The starting design was a 94-residue minibinder that rested its third and fourth helices, and the loop between them, against an aldehyde-activating protein from Pseudomonas.

Target sequence: MSHQCECHRCIEEHRLGMEGPFGWVRLSSTKMILCQVSGCKRCPHASDHDLACTGSNEPGQRGSVYQ

Starting binder sequence: SRRARILRRIERLIVEAAGGSPRARRAVRRALRRLNRAEPDSRESDRLIEGLAIEIEIAANSGRTDPLRQARRRISNSPAARELLRLAIRLIPQ

Structure prediction before any mutation:
Amino acid sequence: MSHQCECHRCIEEHRLGMEGPFGWVRLSSTKMILCQVSGCKRCPHASDHDLACTGSNEPGQRGSVYQ
Amino acid sequence: SRRARILRRIERLIVEAAGGSPRARRAVRRALRRLNRAEPDSRESDRLIEGLAIEIEIAANSGRTDPLRQARRRISNSPAARELLRLAIRLIPQ
Repeated sequence: MSHQCECHRCIEEHRLGMEGPFGWVRLSSTKMILCQVSGCKRCPHASDHDLACTGSNEPGQRGSVYQ
Repeated sequence: SRRARILRRIERLIVEAAGGSPRARRAVRRALRRLNRAEPDSRESDRLIEGLAIEIEIAANSGRTDPLRQARRRISNSPAARELLRLAIRLIPQ
């Protein structure tokens, strides 16, 4: 069965989220989105499942939502 | 009181996210006192303060502040709430 992907790209493309006290918020705003391989939030793989895991939580990685 | 408990929770969340900075604590306490003075003892004010606590906790845990920016845009009639959100946006690390 297909894995339910919650990387940042999938959250945006599928409009995943919920209603909060001040309007709808995307899922990435309700919890930390972590790479399933490395556990690093700044890893490009957490941002887009088609990008390779770098194993790094350093800021400024190409393709990461954290610059 | 319940309101006082929520305000202390908000302070704790922001200050802990800011690394326990005494400067951050002073600024946040000042903003919370202003908010408490500005908001009457009413259901609507309680909902506002509860909503702020919810969103700030999520931001502190996620490291994302875009919902706080959205909240700040949606709140037009409470300068104290808008200032608290500005501080949270500035102090919560991403």

All structures and changes in binding described here were predicted by computation, and none was measured in the lab.

Much of the starting interface surrounded Phe22, in a loop of the target. Binder residues Leu48, Leu52, Glu55, Ala71 and Ile75 lay against it, Gln70 and Arg74 hydrogen-bonded to its backbone, and Ile54 and Glu55 met the neighbouring target Pro21. Further along, binder Ile58 touched Ser29 and Thr30 in a target helix, binder Pro67 met target Val25 and Ser29, and binder Arg64 reached target Tyr66. Each round made a set of swaps in the best binder so far, called the template.

In the first round, introducing Ser62Thr/Arg64Asn/Arg74His into the binder lowered its predicted affinity. Ser62, at the end of the third helix, had only grazed the target around Ser29 and Met32. The arginines, in the connecting loop and fourth helix, had engaged target Tyr66 and the Phe22 backbone, which shorter side chains may have failed to reach. The variant could not be placed reliably on the target, so its contacts were unknown, and the template stood.

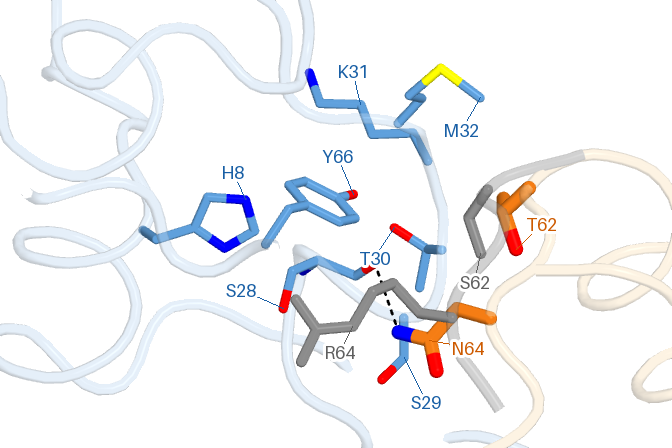
Ser62Thr/Arg64Asn is shown near target Ser29, Met32 and Tyr66, with old side chains in gray, new ones in orange and target residues in blue. Dashes in these pictures mark polar contacts in a single prediction; the description keeps to bonds found in a majority of the models.

The model output for Ser62Trp/Arg64Gln/Gln94Glu, in the second round, was impaired binding. The swaps put a bulky ring at the helix end, shortened the side chain that had met target Tyr66, and added an acid at the binder's last residue, which had brushed target Arg42 and Tyr66. Crowding by tryptophan was plausible, but there was no dependable structure to confirm it.

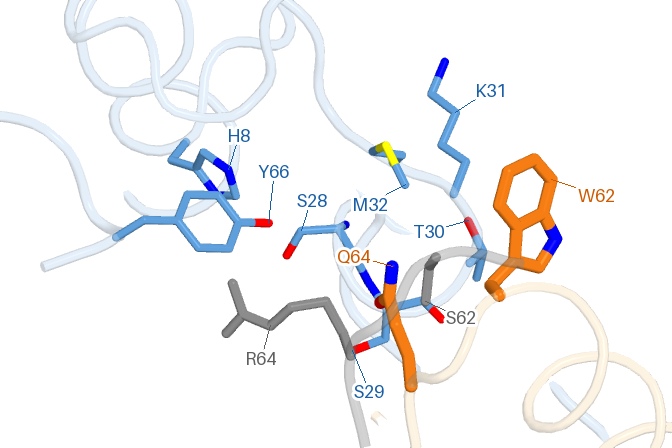
Ser62Trp/Arg64Gln is shown with target Ser29, Lys31, Met32 and Tyr66.

For Leu52Ser/Ile58Thr/Ser62Asp, in the third round, the predicted call was far worse. All three swaps lay in the third helix, where Leu52 had covered target Phe22 and Ile58 had met target Ser29 and Thr30. Small polar side chains offer less nonpolar surface to bury, and aspartate is costly to remove from water. Either effect could explain why no convincing complex emerged.

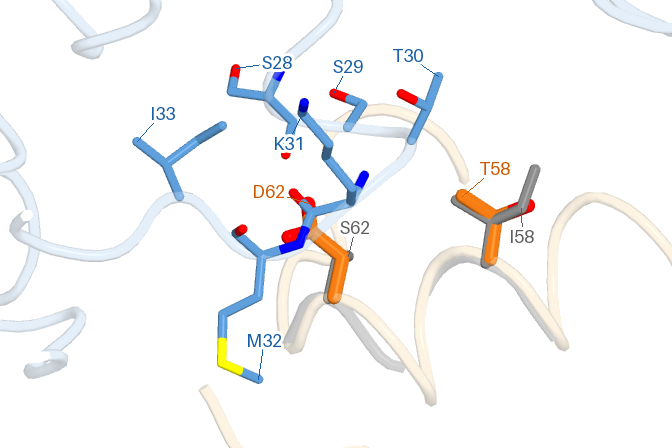
Ile58Thr/Ser62Asp is laid onto the template's pose beside target Ser29, Thr30 and Met32.

Introducing Asp66Val/Ala71Ser/Gln94Tyr in the fourth round sharply lowered predicted affinity. In the fourth helix, Asp66 had lightly touched target Arg26 and Ser29, and Ala71 had sat against target Phe22. Removing an acid near an arginine, or setting a hydroxyl beside a phenyl ring, may have been unfavorable. The variant's placement was uncertain, and the part played by the terminal tyrosine could not be separated.

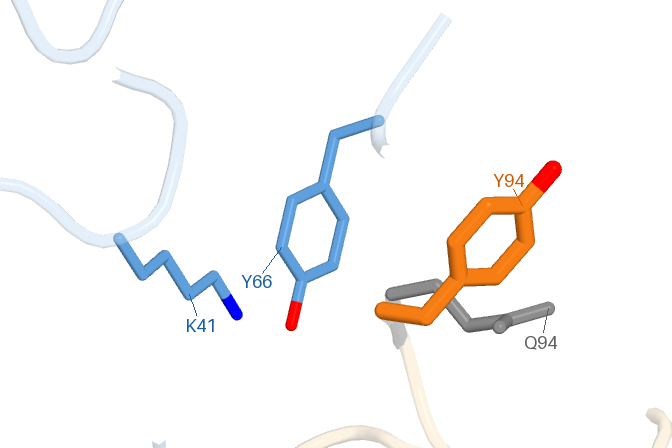
Gln94Tyr is superimposed on the template's pose near target Lys41 and Tyr66.

In the fifth round, the model output for Leu52Arg/Gln94Val was weaker binding. Binder Gln94 had made only marginal contact, whereas Leu52 belonged to the nonpolar lining around target Phe22. A charged group in that lining seemed the likelier cause, although no trustworthy arrangement was found. The starting design remained the template.

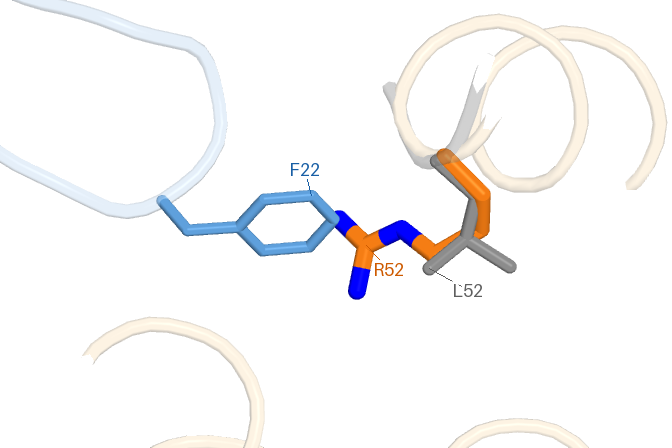
Leu52Arg is laid onto the template's pose next to target Phe22.

For Glu55Tyr/Gly63Asp/Arg74Lys, in the sixth round, the predicted call was better. In the third helix, Tyr55 kept the glutamate's contacts with target Pro21 and Phe22, added Gly20 and Val25, and hydrogen-bonded to the backbone of Phe22 and Gly23. In the binder loop, where glycine had hardly engaged, Asp63 lay against target Met32 and formed a salt bridge with Lys41. Lys74 gave up the arginine's backbone hydrogen bond but rested against target Phe22.

Nearby, binder Ser62 gained a hydrogen bond to the target's Ser29 backbone and a contact with Thr30, while binder Arg64 reached target His8. Broader coverage of the target loop and the new charge pair were both plausible contributors, though no swap was tested alone. All three passed into the new template.

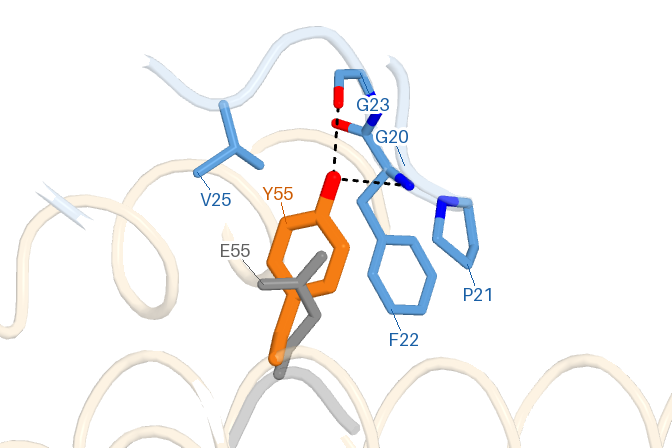
Glu55Tyr is shown with target Gly20, Pro21, Phe22, Gly23 and Val25.

Introducing Ile58Phe/Pro67His/Lys74Met in the seventh round greatly raised predicted affinity. In the template, Ile58 had met only target Thr30, whereas the larger Phe58 spanned Thr30 and the strand residue Val25. His67 and Met74 kept their predecessors' contacts with target Ser29 and Phe22, respectively. Binder Asn61 gained a hydrogen bond between its backbone and that of target Met32, and binder Ser62 shifted its packing from target Thr30 to Ser29. The ring may have filled the space between the target's strand and helix more completely. This variant became the template.

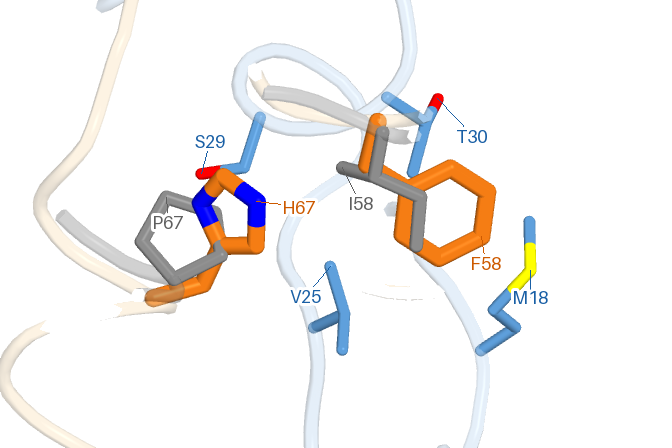
Ile58Phe/Pro67His is shown with target Met18, Val25, Ser29 and Thr30.

The model output for Leu52Ile/Asn61Gln/Ile75Phe, in the eighth round, was severely impaired binding. Binder Leu52 and Ile75 had both flanked target Phe22, and Asn61 had bonded to target Met32 through its backbone, as glutamine could also do in principle. Changes in branching and bulk may have distorted the pocket around Phe22 even though it stayed nonpolar. Without a reliable complex, the cause remained open.

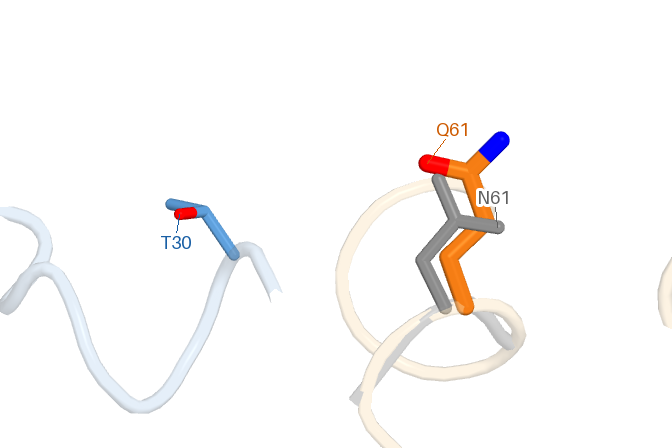
Asn61Gln is overlaid on the template's pose beside target Thr30.

For His67Pro/Met74Lys, in the ninth round, the predicted call was better. Pro67 touched target Val25 as well as Ser29, and Lys74 stayed against target Phe22. Elsewhere, binder Phe58 reached target Met18, binder Ser62 regained target Thr30, and binder Arg64 hydrogen-bonded to target His8. Proline often suits the first turn of a helix and may have steadied the fourth one.

Both reversions were carried forward. The new template thus differed from that of the sixth round only by Ile58Phe, which isolated the phenylalanine as the source of the predicted gain between those two designs.

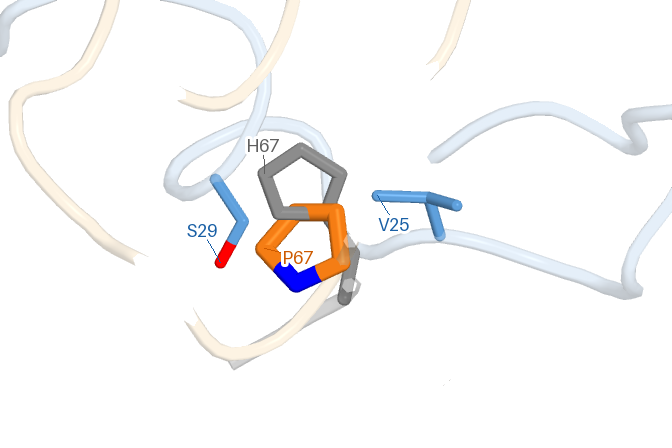
His67Pro is shown with target Val25 and Ser29.

Introducing Arg8Glu/Arg64Asn/Pro67Val in the tenth round lowered predicted affinity. Binder position 8, in the first helix, had no persistent target contact before or after. Arg64 had engaged target His8, Val65 and Tyr66, whereas Asn64 merely skimmed Ser28 and Ser29. Val67 kept target Val25 but lost Ser29, and binder Phe58 and Ser62 also shed contacts. The arginine's reach may have been worth more than any repulsion from nearby target Arg26.

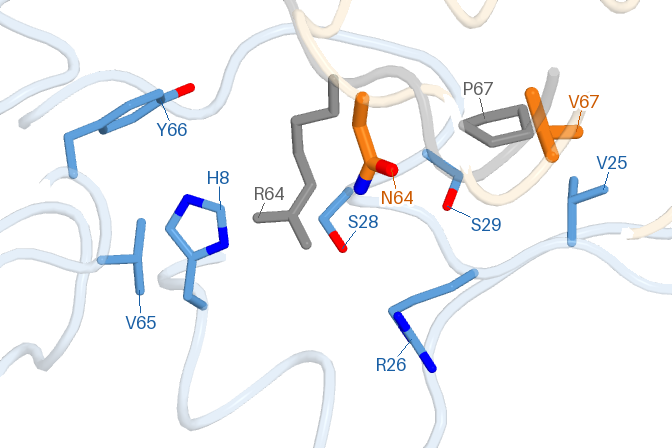
Arg64Asn/Pro67Val is shown with target His8, Val25, Arg26, Ser29 and Tyr66.

In the eleventh round, the model output for Leu52Ala/Phe58Leu/Asp63Gly was impaired binding. Ala52 scarcely reached target Phe22, Leu58 held target Val25 and Thr30 but not Met18, and Gly63 lost target Met32, Tyr66 and the Lys41 salt bridge. Binder Arg64 also lost its hydrogen bond to target His8. Each swap trimmed a contacting side chain, so the cost may have been shared.

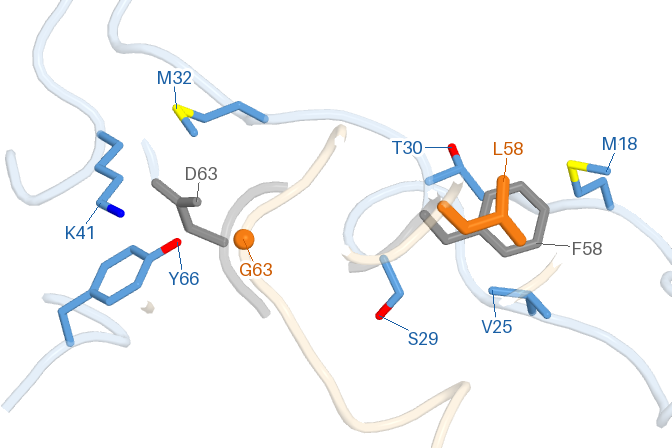
Phe58Leu/Asp63Gly is shown with target Met18, Val25, Thr30, Met32 and Lys41.

For Ser62Gln/Arg64Asn, in the twelfth round, the predicted call was far worse. Ser62 had nestled against target Ser29, Thr30 and Lys31, bonding to the Ser29 backbone. Gln62 instead met target Met32 and added a backbone hydrogen bond to Lys41, while Asn64 retained only target Tyr66. Binder Phe58 and Gln70 picked up contacts, but Tyr55 lost target Gly20 and its hydrogen bonds to the target loop. That distant loss suggested that the binder had shifted as a whole.

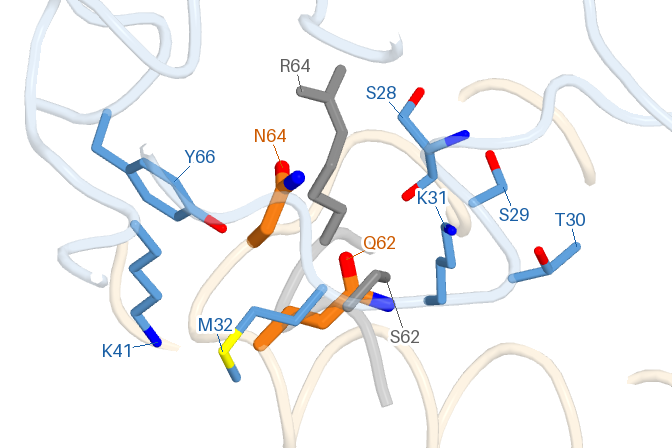
Ser62Gln/Arg64Asn is shown with target Ser29, Met32, Lys41 and Tyr66.

Introducing Tyr55Met/Phe58Asp/Asp63Leu in the thirteenth round greatly lowered predicted affinity. The swaps removed the tyrosine that bonded to the target loop, put a charge where phenylalanine had met target Met18 and Val25, and took away the acidic partner of target Lys41. Any of these could have been damaging, and the variant had no well-defined position from which to judge.

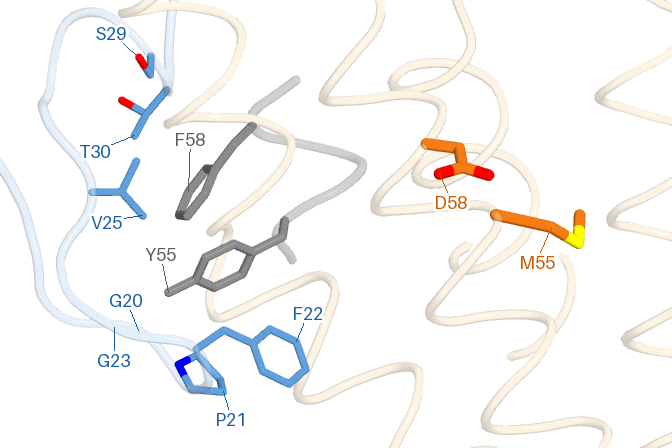
Tyr55Met/Phe58Asp is laid onto the template's pose near target Pro21, Phe22, Val25 and Thr30.

The model output for Tyr55Trp/Phe58Ile/Lys74Arg, in the fourteenth round, was much weaker binding. Trp55 covered the same target residues as tyrosine but lacked its hydrogen bonds, and Ile58 reached only target Thr30. Arg74 recovered its bond to the target's Phe22 backbone, while binder Asn61 and Arg64 lost their links to target Met32 and His8. Giving up Phe58 probably explained part of the drop, and the missing tyrosine hydroxyl may have added to it.

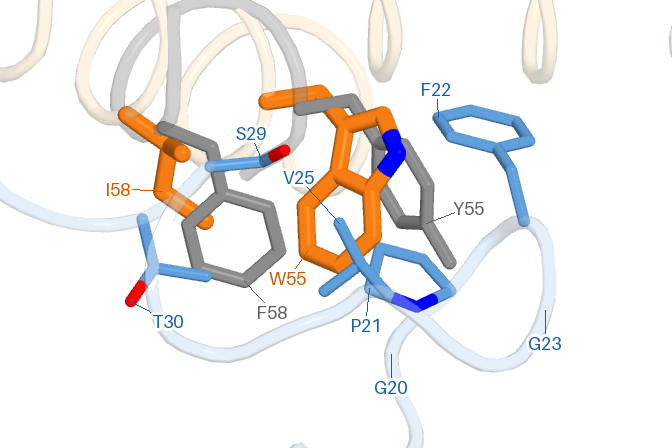
Tyr55Trp/Phe58Ile is shown with target Pro21, Phe22, Gly23, Val25 and Thr30.

For Asp66Val/Pro67Asp/Ile75Glu, in the fifteenth round, the predicted call was far worse. In this template, Asp66 formed a salt bridge with target Arg26 and a hydrogen bond with Ser29, neither of which a valine side chain can make. The other swaps put acids where the binder had covered target Val25 and Phe22. Charge therefore seemed misplaced, although the modelled complex was too uncertain to show it.

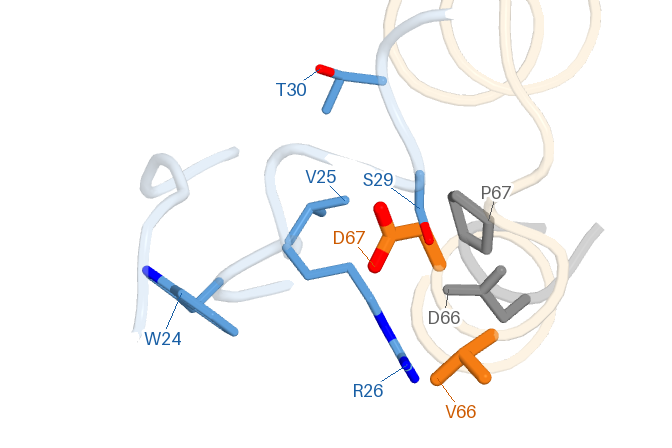
Asp66Val/Pro67Asp is superimposed on the template's pose near target Val25, Arg26 and Ser29.

Introducing Phe58Met/Asp63Glu/Ala71Met in the sixteenth round lowered predicted affinity. Met58 kept target Val25 and Thr30 but lost Met18, and Glu63 preserved the salt bridge to target Lys41 but lost Tyr66. Met71 still touched target Phe22, yet binder Leu48, Ile54 and Tyr55 parted from target Phe22, Pro21 and Gly20, respectively. The longer side chain at position 71 may have nudged the target loop out of place.

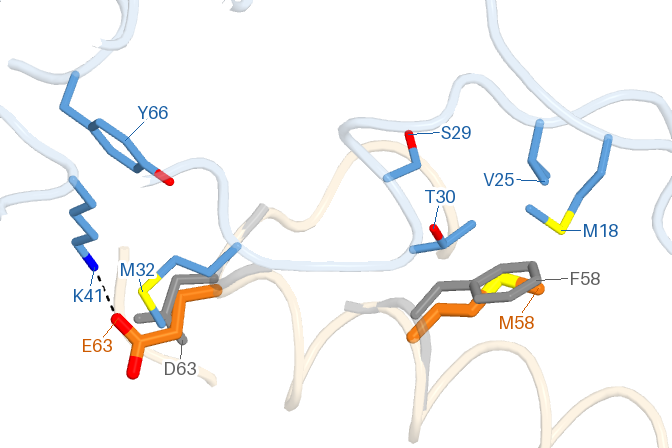
Phe58Met/Asp63Glu is shown with target Met18, Val25, Met32, Lys41 and Tyr66.

The best design overall was the template from the ninth round, which carried Glu55Tyr/Ile58Phe/Gly63Asp/Arg74Lys. It was predicted to bind far better than the starting design, and its interface was modelled with confidence.

Final binder sequence: SRRARILRRIERLIVEAAGGSPRARRAVRRALRRLNRAEPDSRESDRLIEGLAIYIEFAANSDRTDPLRQARRKISNSPAARELLRLAIRLIPQ

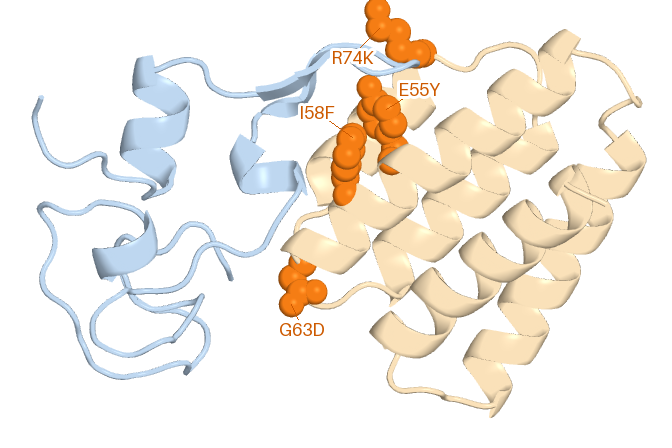
The final complex is shown with the target in pale blue, the binder in pale orange and the side chains changed by Glu55Tyr/Ile58Phe/Gly63Asp/Arg74Lys as orange spheres.

Taken together, the predictions favored a close-fitting, largely nonpolar pocket for target Phe22, formed by binder Leu48, Leu52, Ala71, Lys74 and Ile75, with Gln70 bonding to the target backbone. Beside it they favored two aromatic residues: a tyrosine at position 55 that both covered and hydrogen-bonded to the target loop, and a phenylalanine at 58 that spanned target Met18, Val25 and Thr30. Only the phenylalanine's benefit was isolated, and the other preferences were inferred from contacts and grouped swaps.

Around the binder's connecting loop, the preferred chemistry was more polar. It comprised a small serine at 62 against the target helix, aspartates at 63 and 66 facing target Lys41 and Arg26, and a long arginine at 64 reaching target His8 and Tyr66, with proline at 67 against target Val25 and Ser29. The predictions argued against adding charge or bulk to the nonpolar walls of the Phe22 pocket, replacing either aromatic residue, enlarging Ser62, shortening Arg64, or removing the acids that paired with the target's basic side chains.